Edits to a nanobody directed against a Streptomyces CPCC domain protein

The target is a cysteine-rich CPCC domain-containing protein from Streptomyces.

Target sequence: MTFMAVRGSAEDGPYRCPCCGFVTLSERGAFEICNVCFWEDDGQDEHDASDVHGGPNHDLSLRQARQNFESIGACSEYCAQFVRDPLPEEHPDRSERYGTGTLYSWP

Starting nanobody, numbered sequentially along the chain: EVQLVESGGRLVRTGGSLRLSCAASGFTVNDYINGWFRQAPGKEREVVAAIKADSDRTTHASFVKGRFTISRDNAKNTVYLQMNSLKPEDTAVYYCAAAGEDSSSGGTLTSYWGQGTQVTVSS

Predicted complex (target, then binder):
Amino acid sequence: MTFMAVRGSAEDGPYRCPCCGFVTLSERGAFEICNVCFWEDDGQDEHDASDVHGGPNHDLSLRQARQNFESIGACSEYCAQFVRDPLPEEHPDRSERYGTGTLYSWP
Amino acid sequence: EVQLVESGGRLVRTGGSLRLSCAASGFTVNDYINGWFRQAPGKEREVVAAIKADSDRTTHASFVKGRFTISRDNAKNTVYLQMNSLKPEDTAVYYCAAAGEDSSSGGTLTSYWGQGTQVTVSS
Repeated sequence: MTFMAVRGSAEDGPYRCPCCGFVTLSERGAFEICNVCFWEDDGQDEHDASDVHGGPNHDLSLRQARQNFESIGACSEYCAQFVRDPLPEEHPDRSERYGTGTLYSWP
Repeated sequence: EVQLVESGGRLVRTGGSLRLSCAASGFTVNDYINGWFRQAPGKEREVVAAIKADSDRTTHASFVKGRFTISRDNAKNTVYLQMNSLKPEDTAVYYCAAAGEDSSSGGTLTSYWGQGTQVTVSS
């Protein structure tokens, strides 16, 4: 089974976290953890937001993580104690620049 | 009774290395996600690295990529943070934490924090 994932290299970064939208990632699809919402970036994005992949985010879909972030400030309840507020430079409208990454097939 | 005790924080030179330990009692570290966090003066606490429950899978924040490694020793019920190529901006109190819930979504969410260990990196 093939699925698609967003990839982005450090040279073209930084990047917005797909869960919270803040510019917290240096790469896309590299399993970095977002300090603002605690989402672990496996390359999920709009194309598969409703899917549960069972990877680093366990039984949590990106769509559910986004809803959680909007309501409690973290991708899940027990992560709420681990997050921090976004830094000024992590706001996309205040960031110098950020990339979007490229959607690739994942074997 | 649950306890997490950090140790190993000290003064080191820029470029130096340091290993932090987080000894746990009252629960099995392998059953929880474990993480290292840091807080510098005047800043909010932030995640450094994490290791998944019942797995060798690790993750890290973008600022420490390539320099720090989190690991777990289940026989000693201890989590480690190996810190290499230290920079003055790594100066902070480092905390270990654990989080978990039972296998059902209706189970109790729990998180535990240590008291912290000071790491100071001199130029």

All structures and binding effects described here, however plausible, are computed rather than measured.

The T59K variant shows poorer predicted binding than the starting design, which remains the template, the best design so far. In the binder's CDR2, T59 hydrogen bonds to the backbone of target F31 and rests against target I33 and E40. Lysine might seem suited to the nearby glutamate, but no reliable pose emerges, perhaps because its long chain fits poorly here.

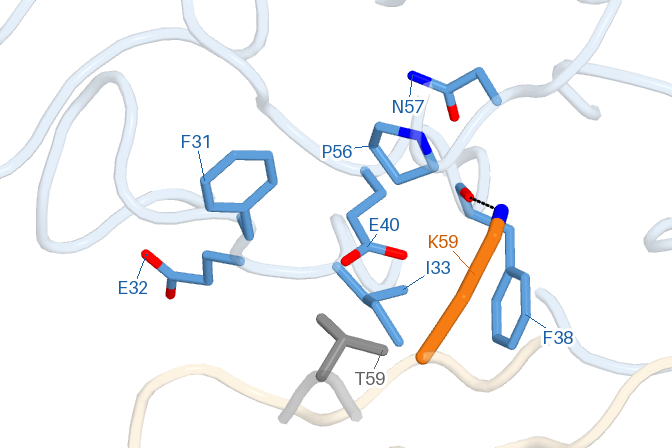
T59K, with the old side chain in gray, the new in orange, and target residues including F31, I33 and E40 in blue. These views use one predicted model apiece and draw its polar contacts as dashes; the text counts only contacts that most of the models share.

Against the target, the I33L variant is predicted to perform better than the template, and the edit is carried forward. The binder's I33, in CDR1, has no consistent partner, whereas leucine reaches target Y78. Moving the branch point outward probably lets a side chain of the same size meet the aromatic ring.

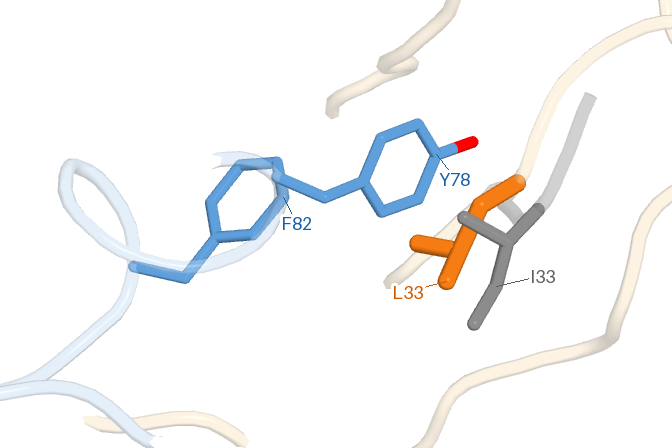
The binder edit I33L beside target Y78 and F82.

Following K52I, the modelled complex is far less stable, and the edit is dropped. K52, in CDR2, forms a salt bridge with target E40 and a hydrogen bond to the backbone of target P56. Isoleucine can supply neither, which may explain why the variant finds no convincing placement.

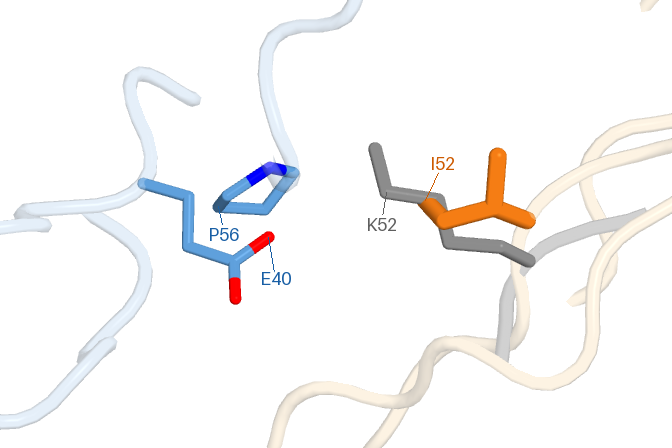
K52I with target E40 and P56.

T59Y, compared with the template, is predicted to reduce affinity sharply and is not kept. The CDR2 threonine bonds to the target backbone at F31 and I33 and lies against I33 and E40. With tyrosine the pose is uncertain, suggesting that the interface, as arranged in this template, does not accommodate the ring.

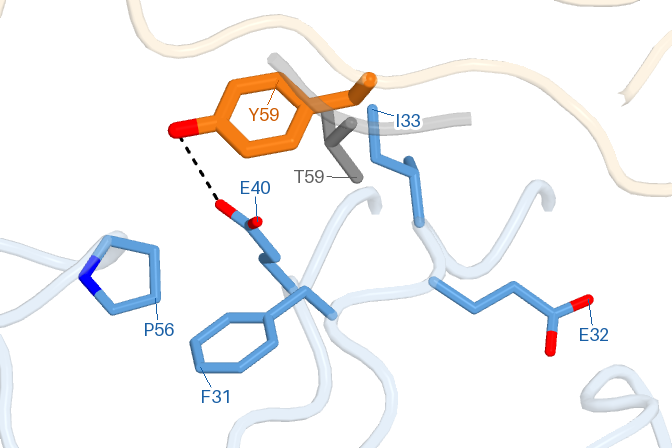
T59Y near target F31, E32, I33 and E40.

The D102S variant shows better predicted binding and becomes the template. Neither aspartate nor serine at this CDR3 position touches the target steadily, although binder R57 now lies against target F31. Removing a negative charge could help against an acidic target, but local contacts do not explain the gain.

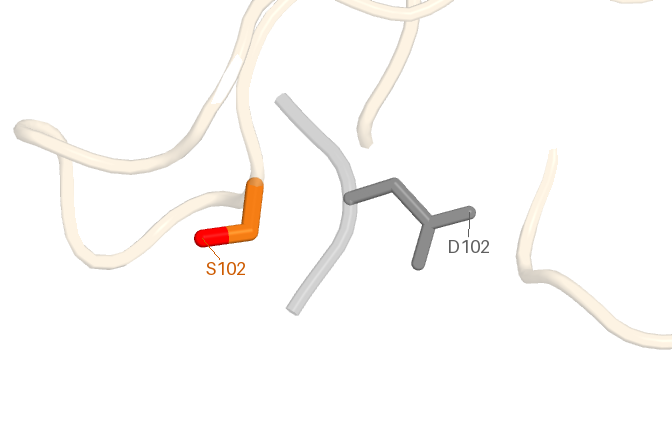
D102S, with the old binder laid onto the new pose and no target residue close enough to draw.

The S111I variant performs worse than the template in the prediction, so serine stays. This CDR3 residue hydrogen bonds to target Q81. Isoleucine instead leans on target Q81 and F82, and binder R57 loses its contact with target F31. The added nonpolar surface apparently fails to make up for these losses.

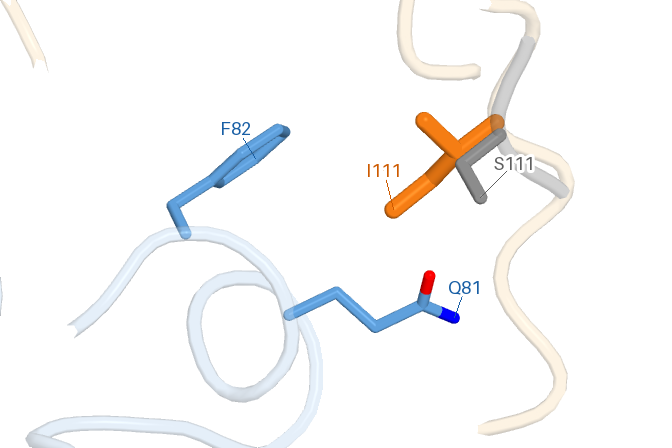
S111I beside target Q81 and F82.

Following L33K, the complex is predicted to be much less stable, and the template is unchanged. The edit replaces the CDR1 leucine that touches target Y78, and no dependable pose results. In this setting, lysine may sacrifice a hydrophobic contact without finding a free partner, since binder K52 already pairs with the nearby target E40.

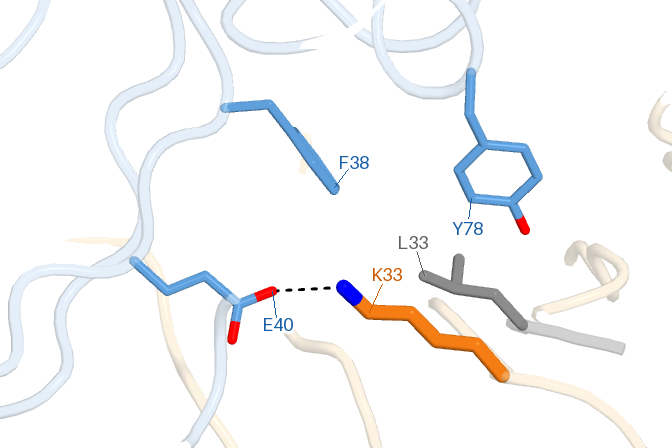
L33K with target F38, E40 and Y78.

K52N+R57K+T59I is expected to lower affinity greatly relative to the template and is set aside. Before these CDR2 edits, K52 engages target E40 and P56, R57 meets target F31, and T59 hydrogen bonds to E40 and the F31 backbone. Afterwards the binder cannot be placed with confidence. Loss of the salt bridge is a plausible cause, as with K52I, but the edits cannot be separated.

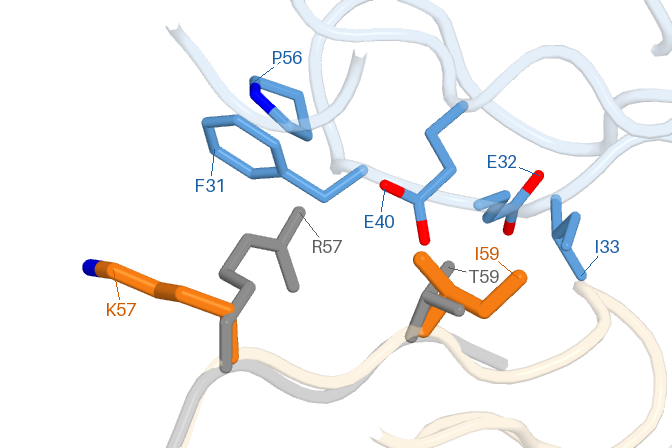
T59I and R57K near target F31, I33 and E40, with the variant laid onto the earlier pose.

The S111G variant shows far poorer computed binding and is discarded. Glycine removes the CDR3 hydroxyl that can bond to target Q81, and the pose becomes unreliable. Together with S111I, this suggests that the polar contact matters, although glycine may also loosen the loop.

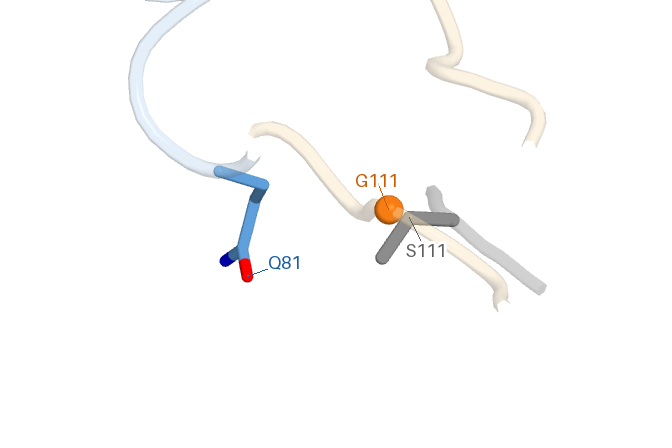
S111G beside target Q81.

Against the target, the L33V variant is predicted to fare much worse than the template, which keeps its leucine. No clear pose is found. Valine is hydrophobic but shorter and, like the original isoleucine, branches close to the backbone, so it probably cannot reach from CDR1 to target Y78.

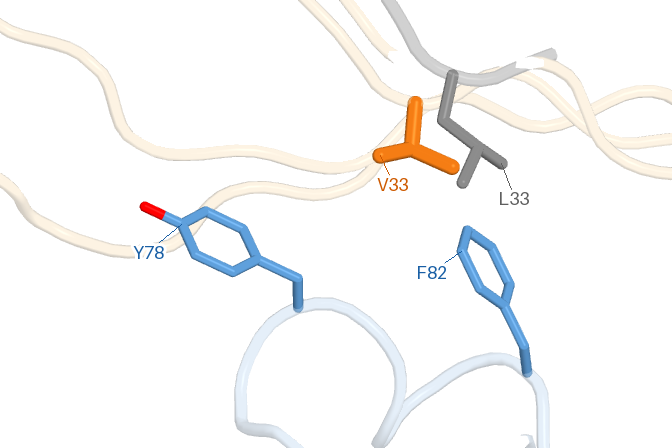
L33V with target Y78 and F82.

Following T59V+A97Y+S111Y, the modelled complex is far less stable, and none of the edits is retained. Valine removes the CDR2 hydroxyl directed at target E40 and the F31 backbone. In CDR3, tyrosines replace A97, which only grazes target F82, and S111, the partner of target Q81. Lost hydrogen bonds and crowding could both contribute, but there is no trustworthy pose, and no single edit can be blamed.

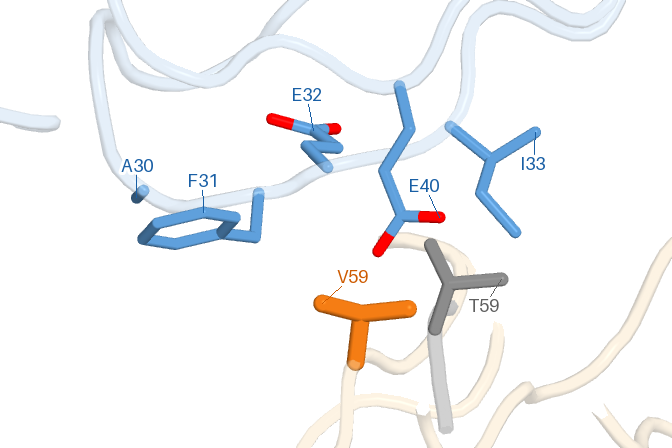
T59V near target F31, E32, I33 and E40.

L33K+A99F+S104A, compared with the template, is predicted to enhance affinity, and all three edits are carried forward. In CDR1, K33 gives up the leucine's contact with target Y78 and takes over from binder K52 both the salt bridge to target E40 and the bond to the P56 backbone. In CDR3, A99 touches target F82 and bonds through its backbone to Y78, whereas F99 lies against target F38 and F82. Position 104 has no steady contact before or after.

Elsewhere, binder E101 gains a hydrogen bond to target H58, the backbone of binder T110 bonds to target Y78, and binder T59 leaves the target F31 backbone and meets E32. Because L33K alone is strongly unfavorable on the same template, its effect depends on the accompanying edits. The new ring may reseat the binder so that K33 reaches E40, although no variant isolates A99F.

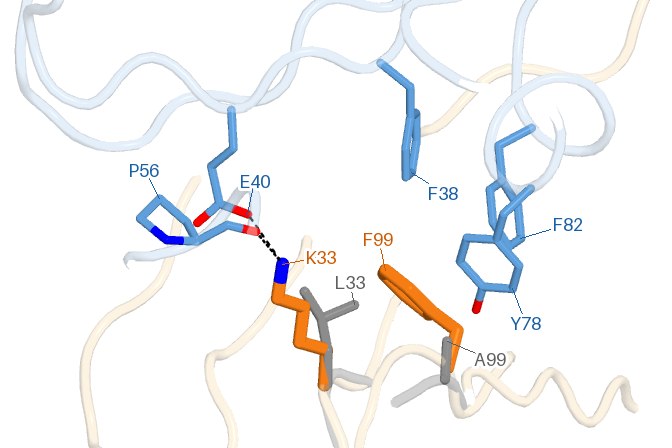
A99F and L33K with target F38, E40, P56, Y78 and F82, the old binder laid onto the new pose.

The F99G variant shows much weaker predicted binding and is not adopted. It deletes the CDR3 ring that meets target F38 and F82, leaving no well-defined pose. A gap over this aromatic patch and a more flexible loop are both likely costs.

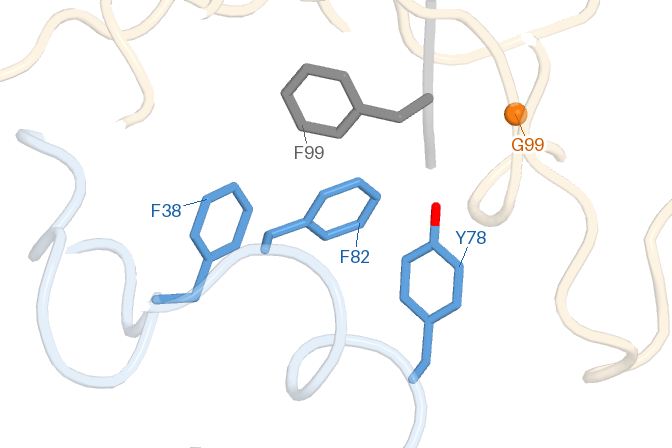
F99G with target F38, Y78 and F82.

In the prediction, the F99Q variant performs far worse than the template, so phenylalanine remains. Glutamine retains some bulk but would present a polar amide to target F38 and F82, and the binder's placement is again uncertain. The patch seems to need a nonpolar surface as well as filled space.

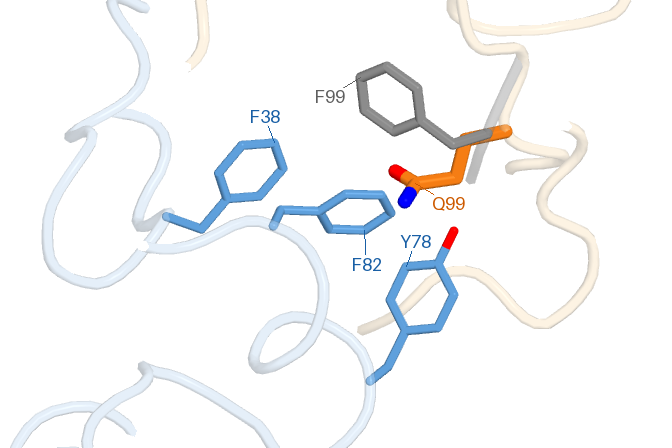
F99Q near target F38, Y78 and F82, with the variant laid onto the earlier pose.

Following T59Y, the complex is predicted to be more stable, and this variant becomes the template. The CDR2 threonine by now touches only target E32. Tyrosine covers target E32 and I33 and bonds to the I33 backbone. In the binder's framework, K65 gains a salt bridge with target E32, and W113 a hydrogen bond to target Q81. The same edit is strongly unfavorable on the earlier template, so the rearrangement accompanying L33K+A99F+S104A has probably opened room for the ring and left threonine with less to contribute.

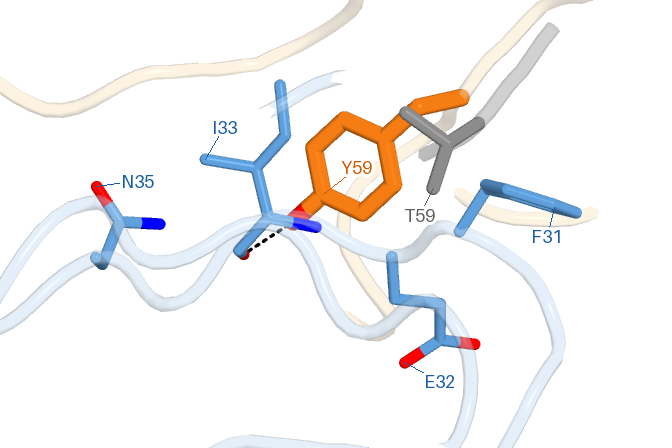
T59Y with target F31, E32, I33 and N35.

K33R+Y59T+L109P is predicted to reduce affinity relative to the template and is not kept. In CDR1, arginine preserves the salt bridge with target E40 but lacks the bond to the P56 backbone. In CDR3, proline touches target Y78 as leucine does. The restored CDR2 threonine trades target E32 for E40 and bonds to the target backbone at F31 and I33. Binder V47 and H60 gain contacts with target I33, and binder S62 with target T24, while the links from binder K65 and W113 to target E32 and Q81 disappear. The losses apparently outweigh the gains, though each edit's share is unknown.

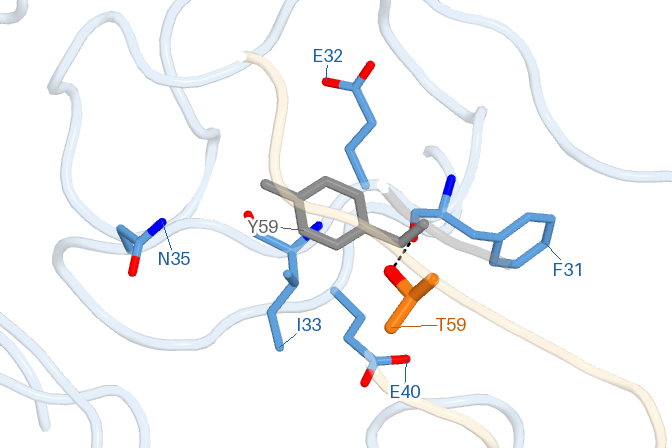
Y59T near target F31, E32, I33 and E40.

The F99D variant shows far poorer predicted binding, and the template stands. Aspartate replaces the CDR3 ring facing target F38 and F82, and no credible pose is obtained. Burying a carboxylate against these rings is probably costly, in keeping with the result for glutamine.

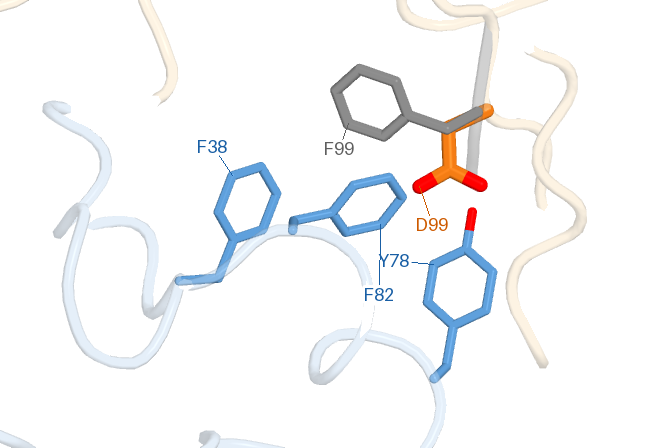
F99D near target F38, Y78 and F82, with the variant laid onto the earlier pose.

The best design overall carries I33K+T59Y+A99F+D102S+S104A relative to the start. Its interface is modelled with confidence, and its predicted binding is far better than that of the starting nanobody.

Final sequence: EVQLVESGGRLVRTGGSLRLSCAASGFTVNDYKNGWFRQAPGKEREVVAAIKADSDRTYHASFVKGRFTISRDNAKNTVYLQMNSLKPEDTAVYYCAAFGESSASGGTLTSYWGQGTQVTVSS

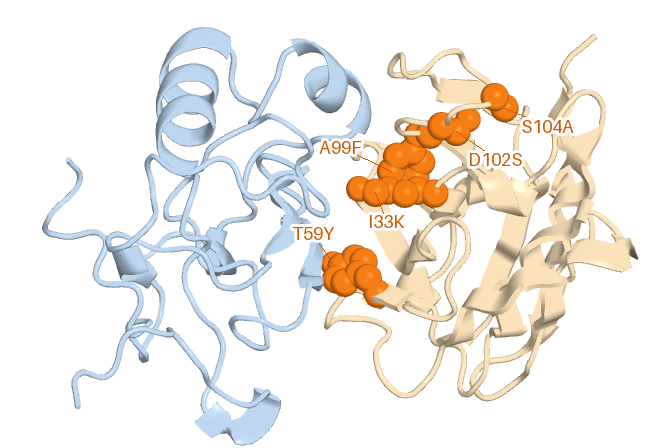
The final complex, with the target in pale blue, the binder in pale orange and the side chains that differ from the start as orange spheres.

The predictions favor a binder that covers the target's aromatic patch with nonpolar side chains. Binder F37 and F99 meet target F38 and F82, supported by binder V47 and W113, while binder L109 and the CDR3 backbone engage target Y78. Around this patch they favor complementary charges: a lysine for target E40 that also reaches the P56 backbone, supplied from binder position 52 or finally 33, with binder K65 opposite target E32 and binder E46 opposite target R84. Serine is preferred at binder position 111, facing target Q81, and over aspartate at position 102. Tyrosine at binder position 59 suits target E32 and I33, but only in the template carrying K33, F99 and A104.

The predictions disfavor glycine, glutamine or aspartate at binder position 99, isoleucine or glycine at 111, valine at 33, lysine at 59, and removal of the positive partner of target E40. They also favor judging each side chain in its setting, since lysine at 33 and tyrosine at 59 are each strongly unfavorable in one context and part of the best design in another.